Researcher: The surface this minibinder covers is mostly helical, with a long stretch of nonpolar side chains bordered by charges. It belongs to a bacterial transposase of the IS3/IS911 family.

Target: MTSIRKKYPPSFKAKVALEAIREEKTSAELASQYQVHPSQIRKWKSMALNGMIKLFADNGQKRHKEKDLFIEELYKEIGQLKVELDWLKKKSGLIS

Starting binder: SEDEAEDAAAGPGPAGQVRRDQRNARKVEKKRRSIHRLQRLVDALIAAERKDKDDEAADQIAMLQMYRGMLDSNDRQATSQIRQAQERLAAAQ

The two are predicted to dock like this:
Amino acid sequence: MTSIRKKYPPSFKAKVALEAIREEKTSAELASQYQVHPSQIRKWKSMALNGMIKLFADNGQKRHKEKDLFIEELYKEIGQLKVELDWLKKKSGLIS
Amino acid sequence: SEDEAEDAAAGPGPAGQVRRDQRNARKVEKKRRSIHRLQRLVDALIAAERKDKDDEAADQIAMLQMYRGMLDSNDRQATSQIRQAQERLAAAQ
């Protein structure tokens, strides 16, 4: 059983890590959705929680491309939650 | 899709409609929990950034505070949706 090693863009890793932090889906569910091994998703979640907080706390590092990408993906994730809430509101109204 | 399958599994008639309404409310509760997890993350990032008190840190803190406000707005919306669903279910009983 041979797997093909994939390179993942930093923004994709941030997106999946944020979805894992939301805990709406399990690592196994995210693995199936994104075709990424569950251990890799757990790694990305841990890196986001521990590494990114440490990067934000770094006194000598004012601007960092990794921070900028993570902040952008966080904004998108917040917007996605709004869209999902609006959809559930409309769906509930249509059912009533 | 998974959503359509779940709606069908709730069944027909008034009892099925109650089950669909309850399932949708549970989905909103999941979204609210996701919002709370992101609120905690944003709060942790703000706290980490506050260790550095220069102008650039202040700009990043302001941006993260704006994100926190957006999450608070999402939380208020989710809470309102849950309350309305509970009132509808209680009125239907």
């Amino acid at each position: 059983m041979t797997s093909i090693r994939k390179k993942y863009p930093p923004s994709f890793k941030a997106k999946v890590a944020l979805e894992a932090i939301r805990e709406e889906k399990t690592s196994a569910e995210l693995a199936s959705q994104y075709q990424v091994h569950p251990s890799q998703i757990r790694k990305w979640k841990s890196m986001a929680l521990n590494g990114m907080i440490k990067l934000f706390a770094d006194n000598g590092q004012k601007r960092h491309k990794e921070k900028d990408l993570f902040i952008e993906e966080l904004y998108k994730e917040i917007g996605q939650l709004k869209v999902e809430l609006d959809w559930l509101k409309k769906k509930s109204g249509l059912i009533s | 899709s998974e959503d359509e399958a779940e709606d069908a599994a709730a069944g027909p008639g008034p009892a099925g409609q109650v089950r669909r309404d309850q399932r949708n409310a549970r989905k909103v509760e999941k979204k609210r929990r996701s919002i709370h997890r992101l609120q905690r993350l944003v709060d942790a990032l703000i706290a980490a950034e506050r260790k550095d008190k220069d102008d650039e840190a202040a700009d990043q803190i302001a941006m993260l505070q704006m994100y926190r406000g957006m999450l608070d707005s999402n939380d208020r919306q989710a809470t309102s949706q849950i309350r309305q669903a509970q009132e509808r279910l209680a009125a239907a009983q």

Modeller: Structures and binding effects alike are computed rather than measured, so they may be mistaken. Each mutant is compared with the reference, the best design so far.

Researcher: What does V28G/K51M do? In binder helix 2, V28 rests on target L88, and K51 grazes target N59.

Modeller: It is predicted to bind far worse, with no reliable placement on the target. Glycine may cost both packing and helix stability, but the swaps' effects cannot be separated.

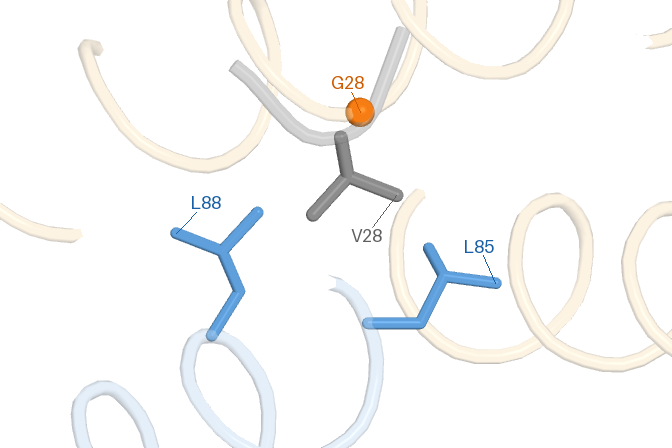
V28G overlaid on the reference pose near target L85 and L88, with the old side chain gray, the new residue orange and target residues blue. The close-ups each come from a single predicted structure, whose polar contacts are dashed; some don't hold up in repeat predictions, and the text doesn't count them.

Researcher: And I35W? This helix 2 isoleucine lies against target L81.

Modeller: Computed binding goes down sharply, and no dependable complex emerges. Tryptophan is probably too bulky for the space between the helices.

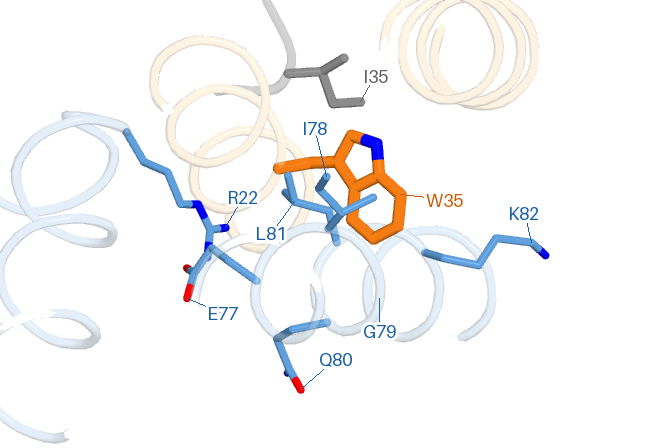
I35W overlaid on the reference pose near target R22, I78 and L81.

Researcher: In binder helix 3, L71 meets target I78. What about L71V?

Modeller: The calculation strongly disfavors it and leaves the binder's position uncertain. Valine is still nonpolar, but may fall short of target I78, and it suits helices less well.

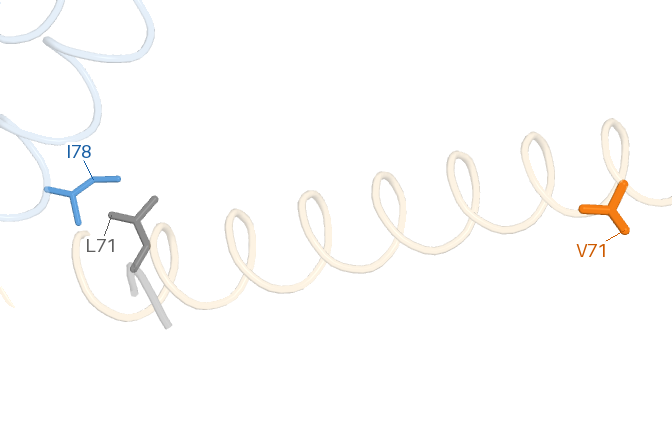
L71V overlaid on the reference pose beside target I78.

Researcher: R37K changes a helix 2 arginine that touches target R22 and forms a salt bridge with target E23. What follows?

Modeller: The predicted effect is neutral. Lysine keeps those contacts, and binder D52 settles against target N59. Either positive side chain seems adequate, and the reference stays.

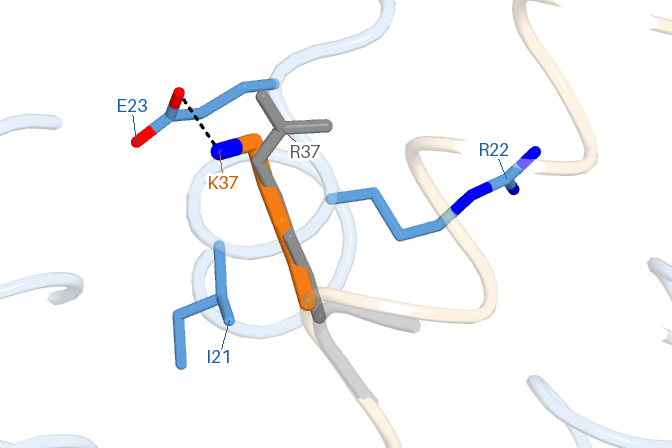
R37K with target I21, R22 and E23.

Researcher: How about A78K, where the helix 3 alanine sits against target L85?

Modeller: The predicted effect is strongly negative, with no trustworthy pose. A long, charged side chain probably cannot fit against that leucine.

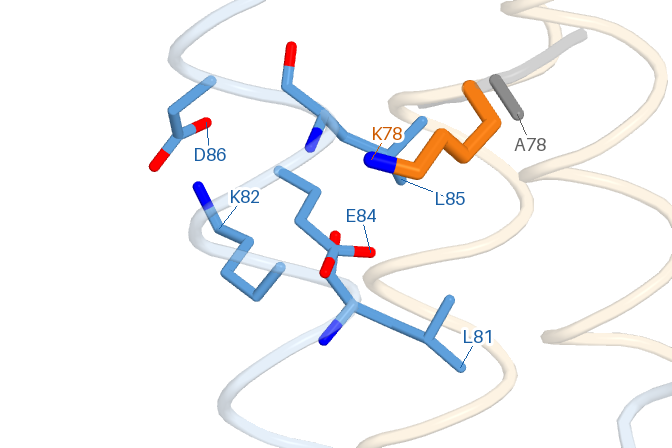
A78K overlaid on the reference pose near target L81, K82 and L85.

Researcher: D52, in the binder loop between helices 2 and 3, only brushes target D58 and N59. What does D52Q do?

Modeller: That mutant is predicted to bind much worse and has no well-defined placement. Such faint original contacts do not explain the drop.

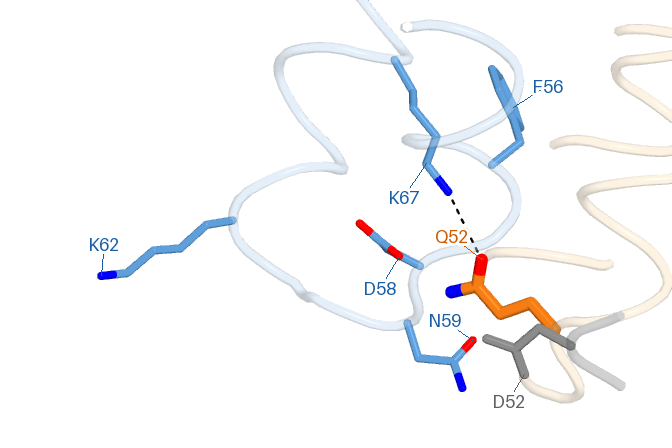
D52Q with target F56, D58, N59 and K67.

Researcher: What if the binder leucine facing target I78 becomes glutamine, L71Q?

Modeller: Computed binding goes far down, leaving no credible pose. Together with valine, this suggests the position needs both reach and nonpolar character.

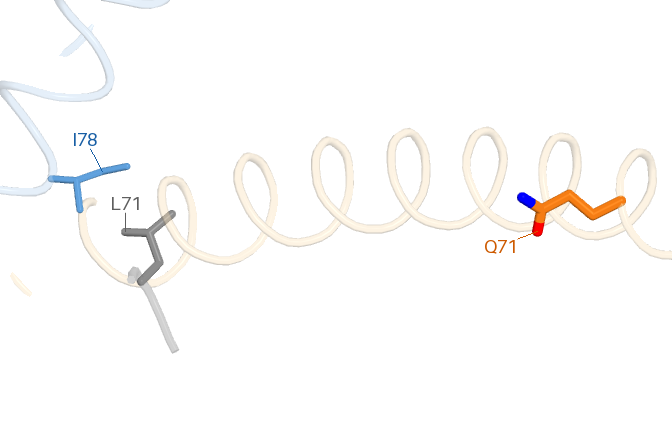
L71Q overlaid on the reference pose beside target I78.

Researcher: D59R/A85L changes helix 3 residues that have no lasting target contact. How does it fare?

Modeller: It is favored by the calculation and becomes the reference. Binder L85 reaches target L94, while binder R59 still lacks a steady partner. Hydrogen bonds appear from binder D52 to target N59 and from binder Q84 to the backbone of target I95. Added nonpolar packing is a plausible cause, though neither swap is tested alone.

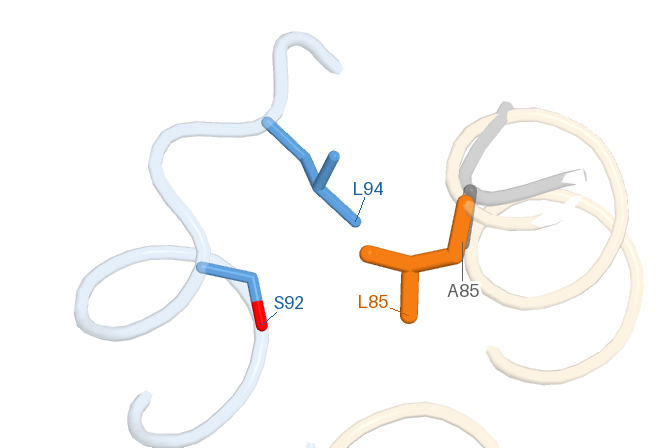
A85L with target S92 and L94.

Researcher: And E49A? This helix 2 glutamate lies on target F56 and forms a salt bridge with target K67.

Modeller: Computed binding goes up, so the swap is carried forward. Alanine hardly reaches target F56. Binder D3, V42 and L45 gain packing against target W87, L74 and F70, respectively. Binder Q60 loses its hydrogen bond to target K67, and binder L64 leaves target F56. The smaller residue may let the helices settle in a way that outweighs the lost salt bridge.

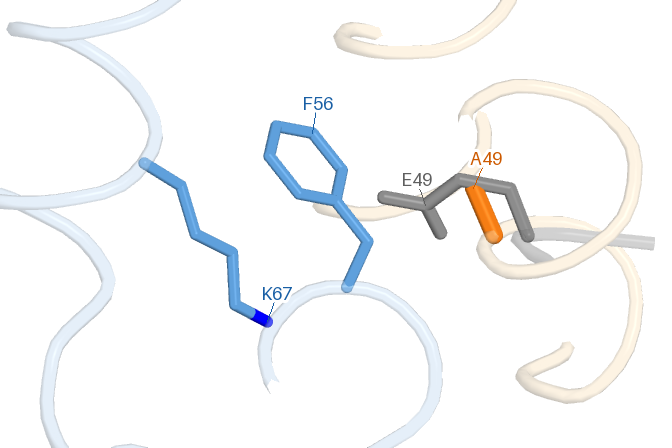
E49A with target F56 and K67.

Researcher: Binder D52 now rests against target N59. What happens with D52S?

Modeller: It is predicted to bind better and becomes the reference. Serine touches target A57 and hydrogen-bonds to the backbone of target D58. The backbone of binder K53 bonds to target N59, and binder D54 forms a salt bridge with target K67. A small polar residue may let the loops approach, which would also fit the result for the longer glutamine.

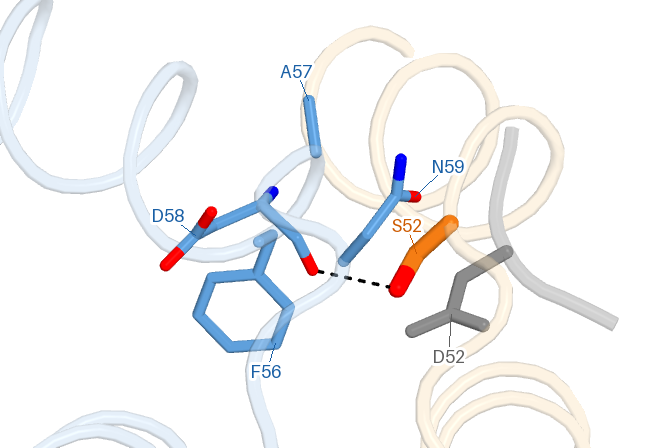
D52S with target A57, D58 and N59.

Researcher: In helix 2, A48 contacts target I53, F56 and A57. What about A48V?

Modeller: It is heavily disfavored by the calculation. Valine touches the same residues, but binder S52 trades its contacts with target A57 and D58 for a hydrogen bond to target N59. Binder R37 loses its bond to the backbone of target R22, and binder E56 nears the similarly charged target D68. The extra bulk probably shifts the binder out of place.

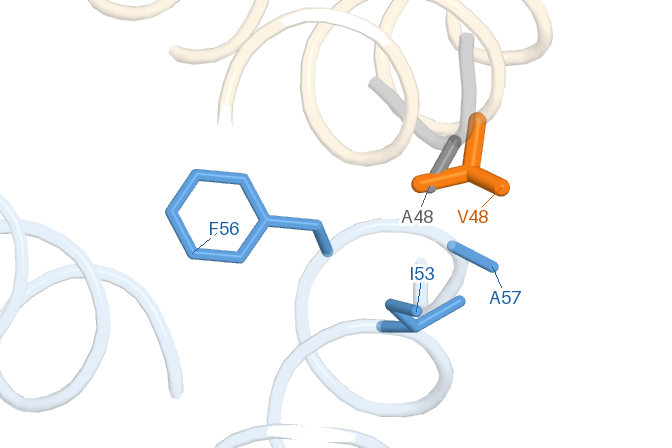
A48V with target I53, F56 and A57.

Researcher: And Q84M? This helix 3 glutamine touches target L94 and hydrogen-bonds to the backbone of target I95.

Modeller: Computed binding holds about level, so glutamine stays. Methionine keeps the packing without the hydrogen bond, suggesting that bond adds little.

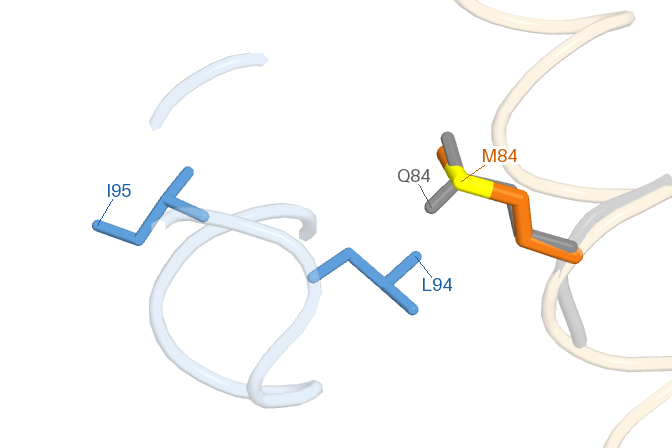
Q84M with target L94 and I95.

Researcher: Y67 in helix 3 lies across target I71, L74, Y75 and I78. What does Y67M do?

Modeller: It is predicted to bind about as well, and is not adopted. Methionine covers the same residues, and binder M66 picks up target Y75. Nonpolar coverage seems to matter more than the ring.

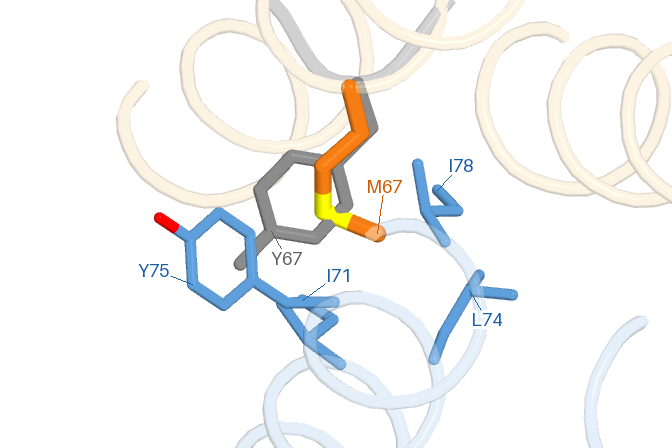
Y67M with target I71, L74, Y75 and I78.

Researcher: What about Q77L/Q81M in helix 3? Q77 hydrogen-bonds to target K82 and D86 and touches target L85. Q81 bonds to that leucine's backbone and touches target K89 and L94.

Modeller: The calculation has no clear preference, so the reference stands. The hydrogen bonds go, with L77 resting on target K82 and L85, and M81 on target L88, K89 and L94. Nonpolar packing may compensate.

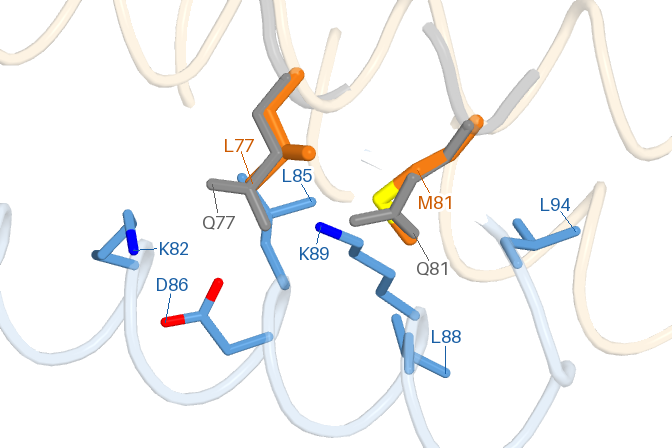
Q77L/Q81M with target K82, L85, D86, L88, K89 and L94.

Researcher: And N24L/E56G? N24 in helix 2 hydrogen-bonds to target K91 and S92, while E56 in helix 3 leans on target H64.

Modeller: The predicted effect is negligible, and neither swap is kept. Leucine lies against target K91 and S92, glycine scarcely meets target H64, and binder Q77 loses its bond to target K82. These polar contacts look replaceable, although opposing effects could cancel.

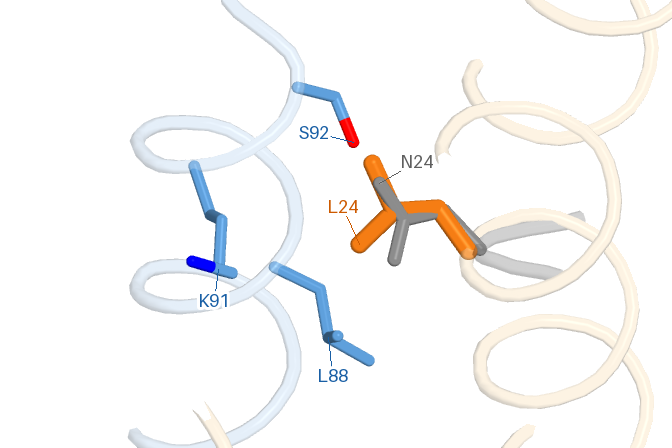
N24L with target L88, K91 and S92.

Researcher: Binder K30 touches target E24, and binder M70 meets target Y75 and I78. How does K30R/M70L fare?

Modeller: Computed binding is essentially unchanged, and the reference stays. Arginine, in helix 2, only skims target E24, while leucine, in helix 3, retains target Y75 alone. The weakened contacts may be secondary.

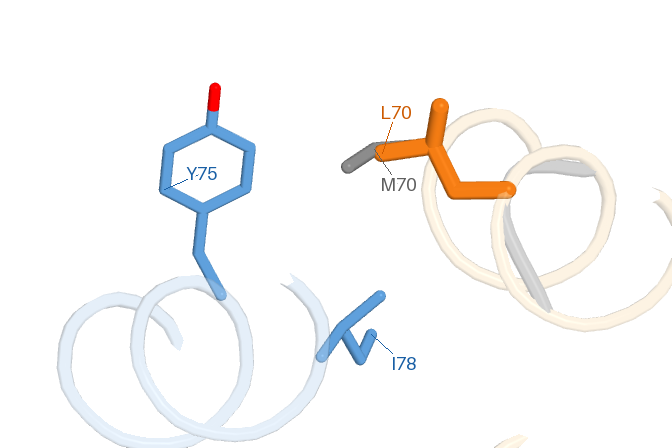
M70L with target Y75 and I78.

Researcher: What about K30H, at that same lysine beside target E24?

Modeller: It is neither favored nor disfavored by the calculation, so lysine remains. Histidine makes only glancing contact with target E24, again suggesting that this position contributes little.

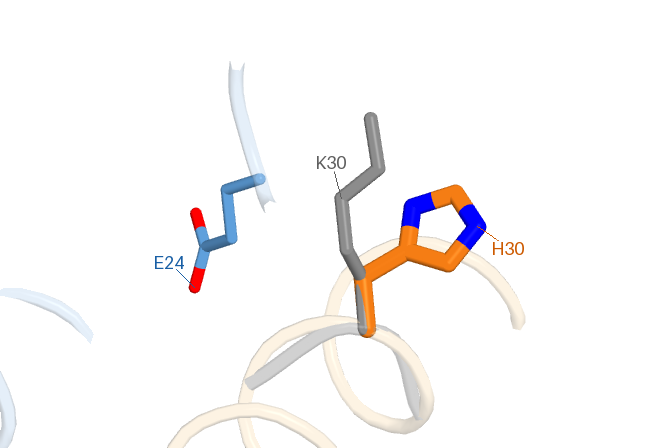
K30H with target E24.

Researcher: Which design ranks highest overall?

Modeller: The one carrying E49A/D52S/D59R/A85L. It is predicted to bind far better than the start, and its interface is modelled with confidence.

Its sequence: SEDEAEDAAAGPGPAGQVRRDQRNARKVEKKRRSIHRLQRLVDALIAAARKSKDDEAARQIAMLQMYRGMLDSNDRQATSQIRQLQERLAAAQ

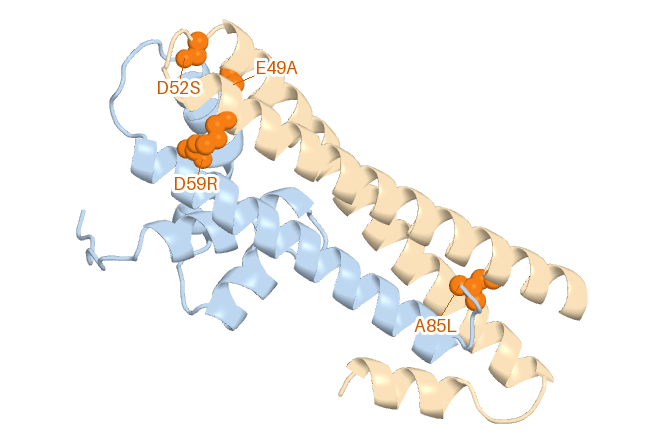
The whole complex, with the target pale blue, the binder pale orange and the E49A/D52S/D59R/A85L side chains as orange spheres.

Researcher: So what does this target want from a binder?

Modeller: The predictions favor closely fitted nonpolar side chains along its long helix: binder I35 against target L81, L71 against target I78, A78 against target L85, and tyrosine or methionine at binder position 67. Binder V28 on target L88 and binder L85 on target L94 also look useful, though that evidence comes from paired swaps.

Around the binder loop, they favor small residues: alanine at 48 and 49, and serine at 52. Arginine or lysine serves at binder position 37, opposite target E23, while binder positions 24, 30, 56, 70, 77, 81 and 84 tolerate the swaps tried. The calculations argue against extra bulk at binder positions 35, 48 and 52, a shorter or polar side chain at 71, and lysine at 78.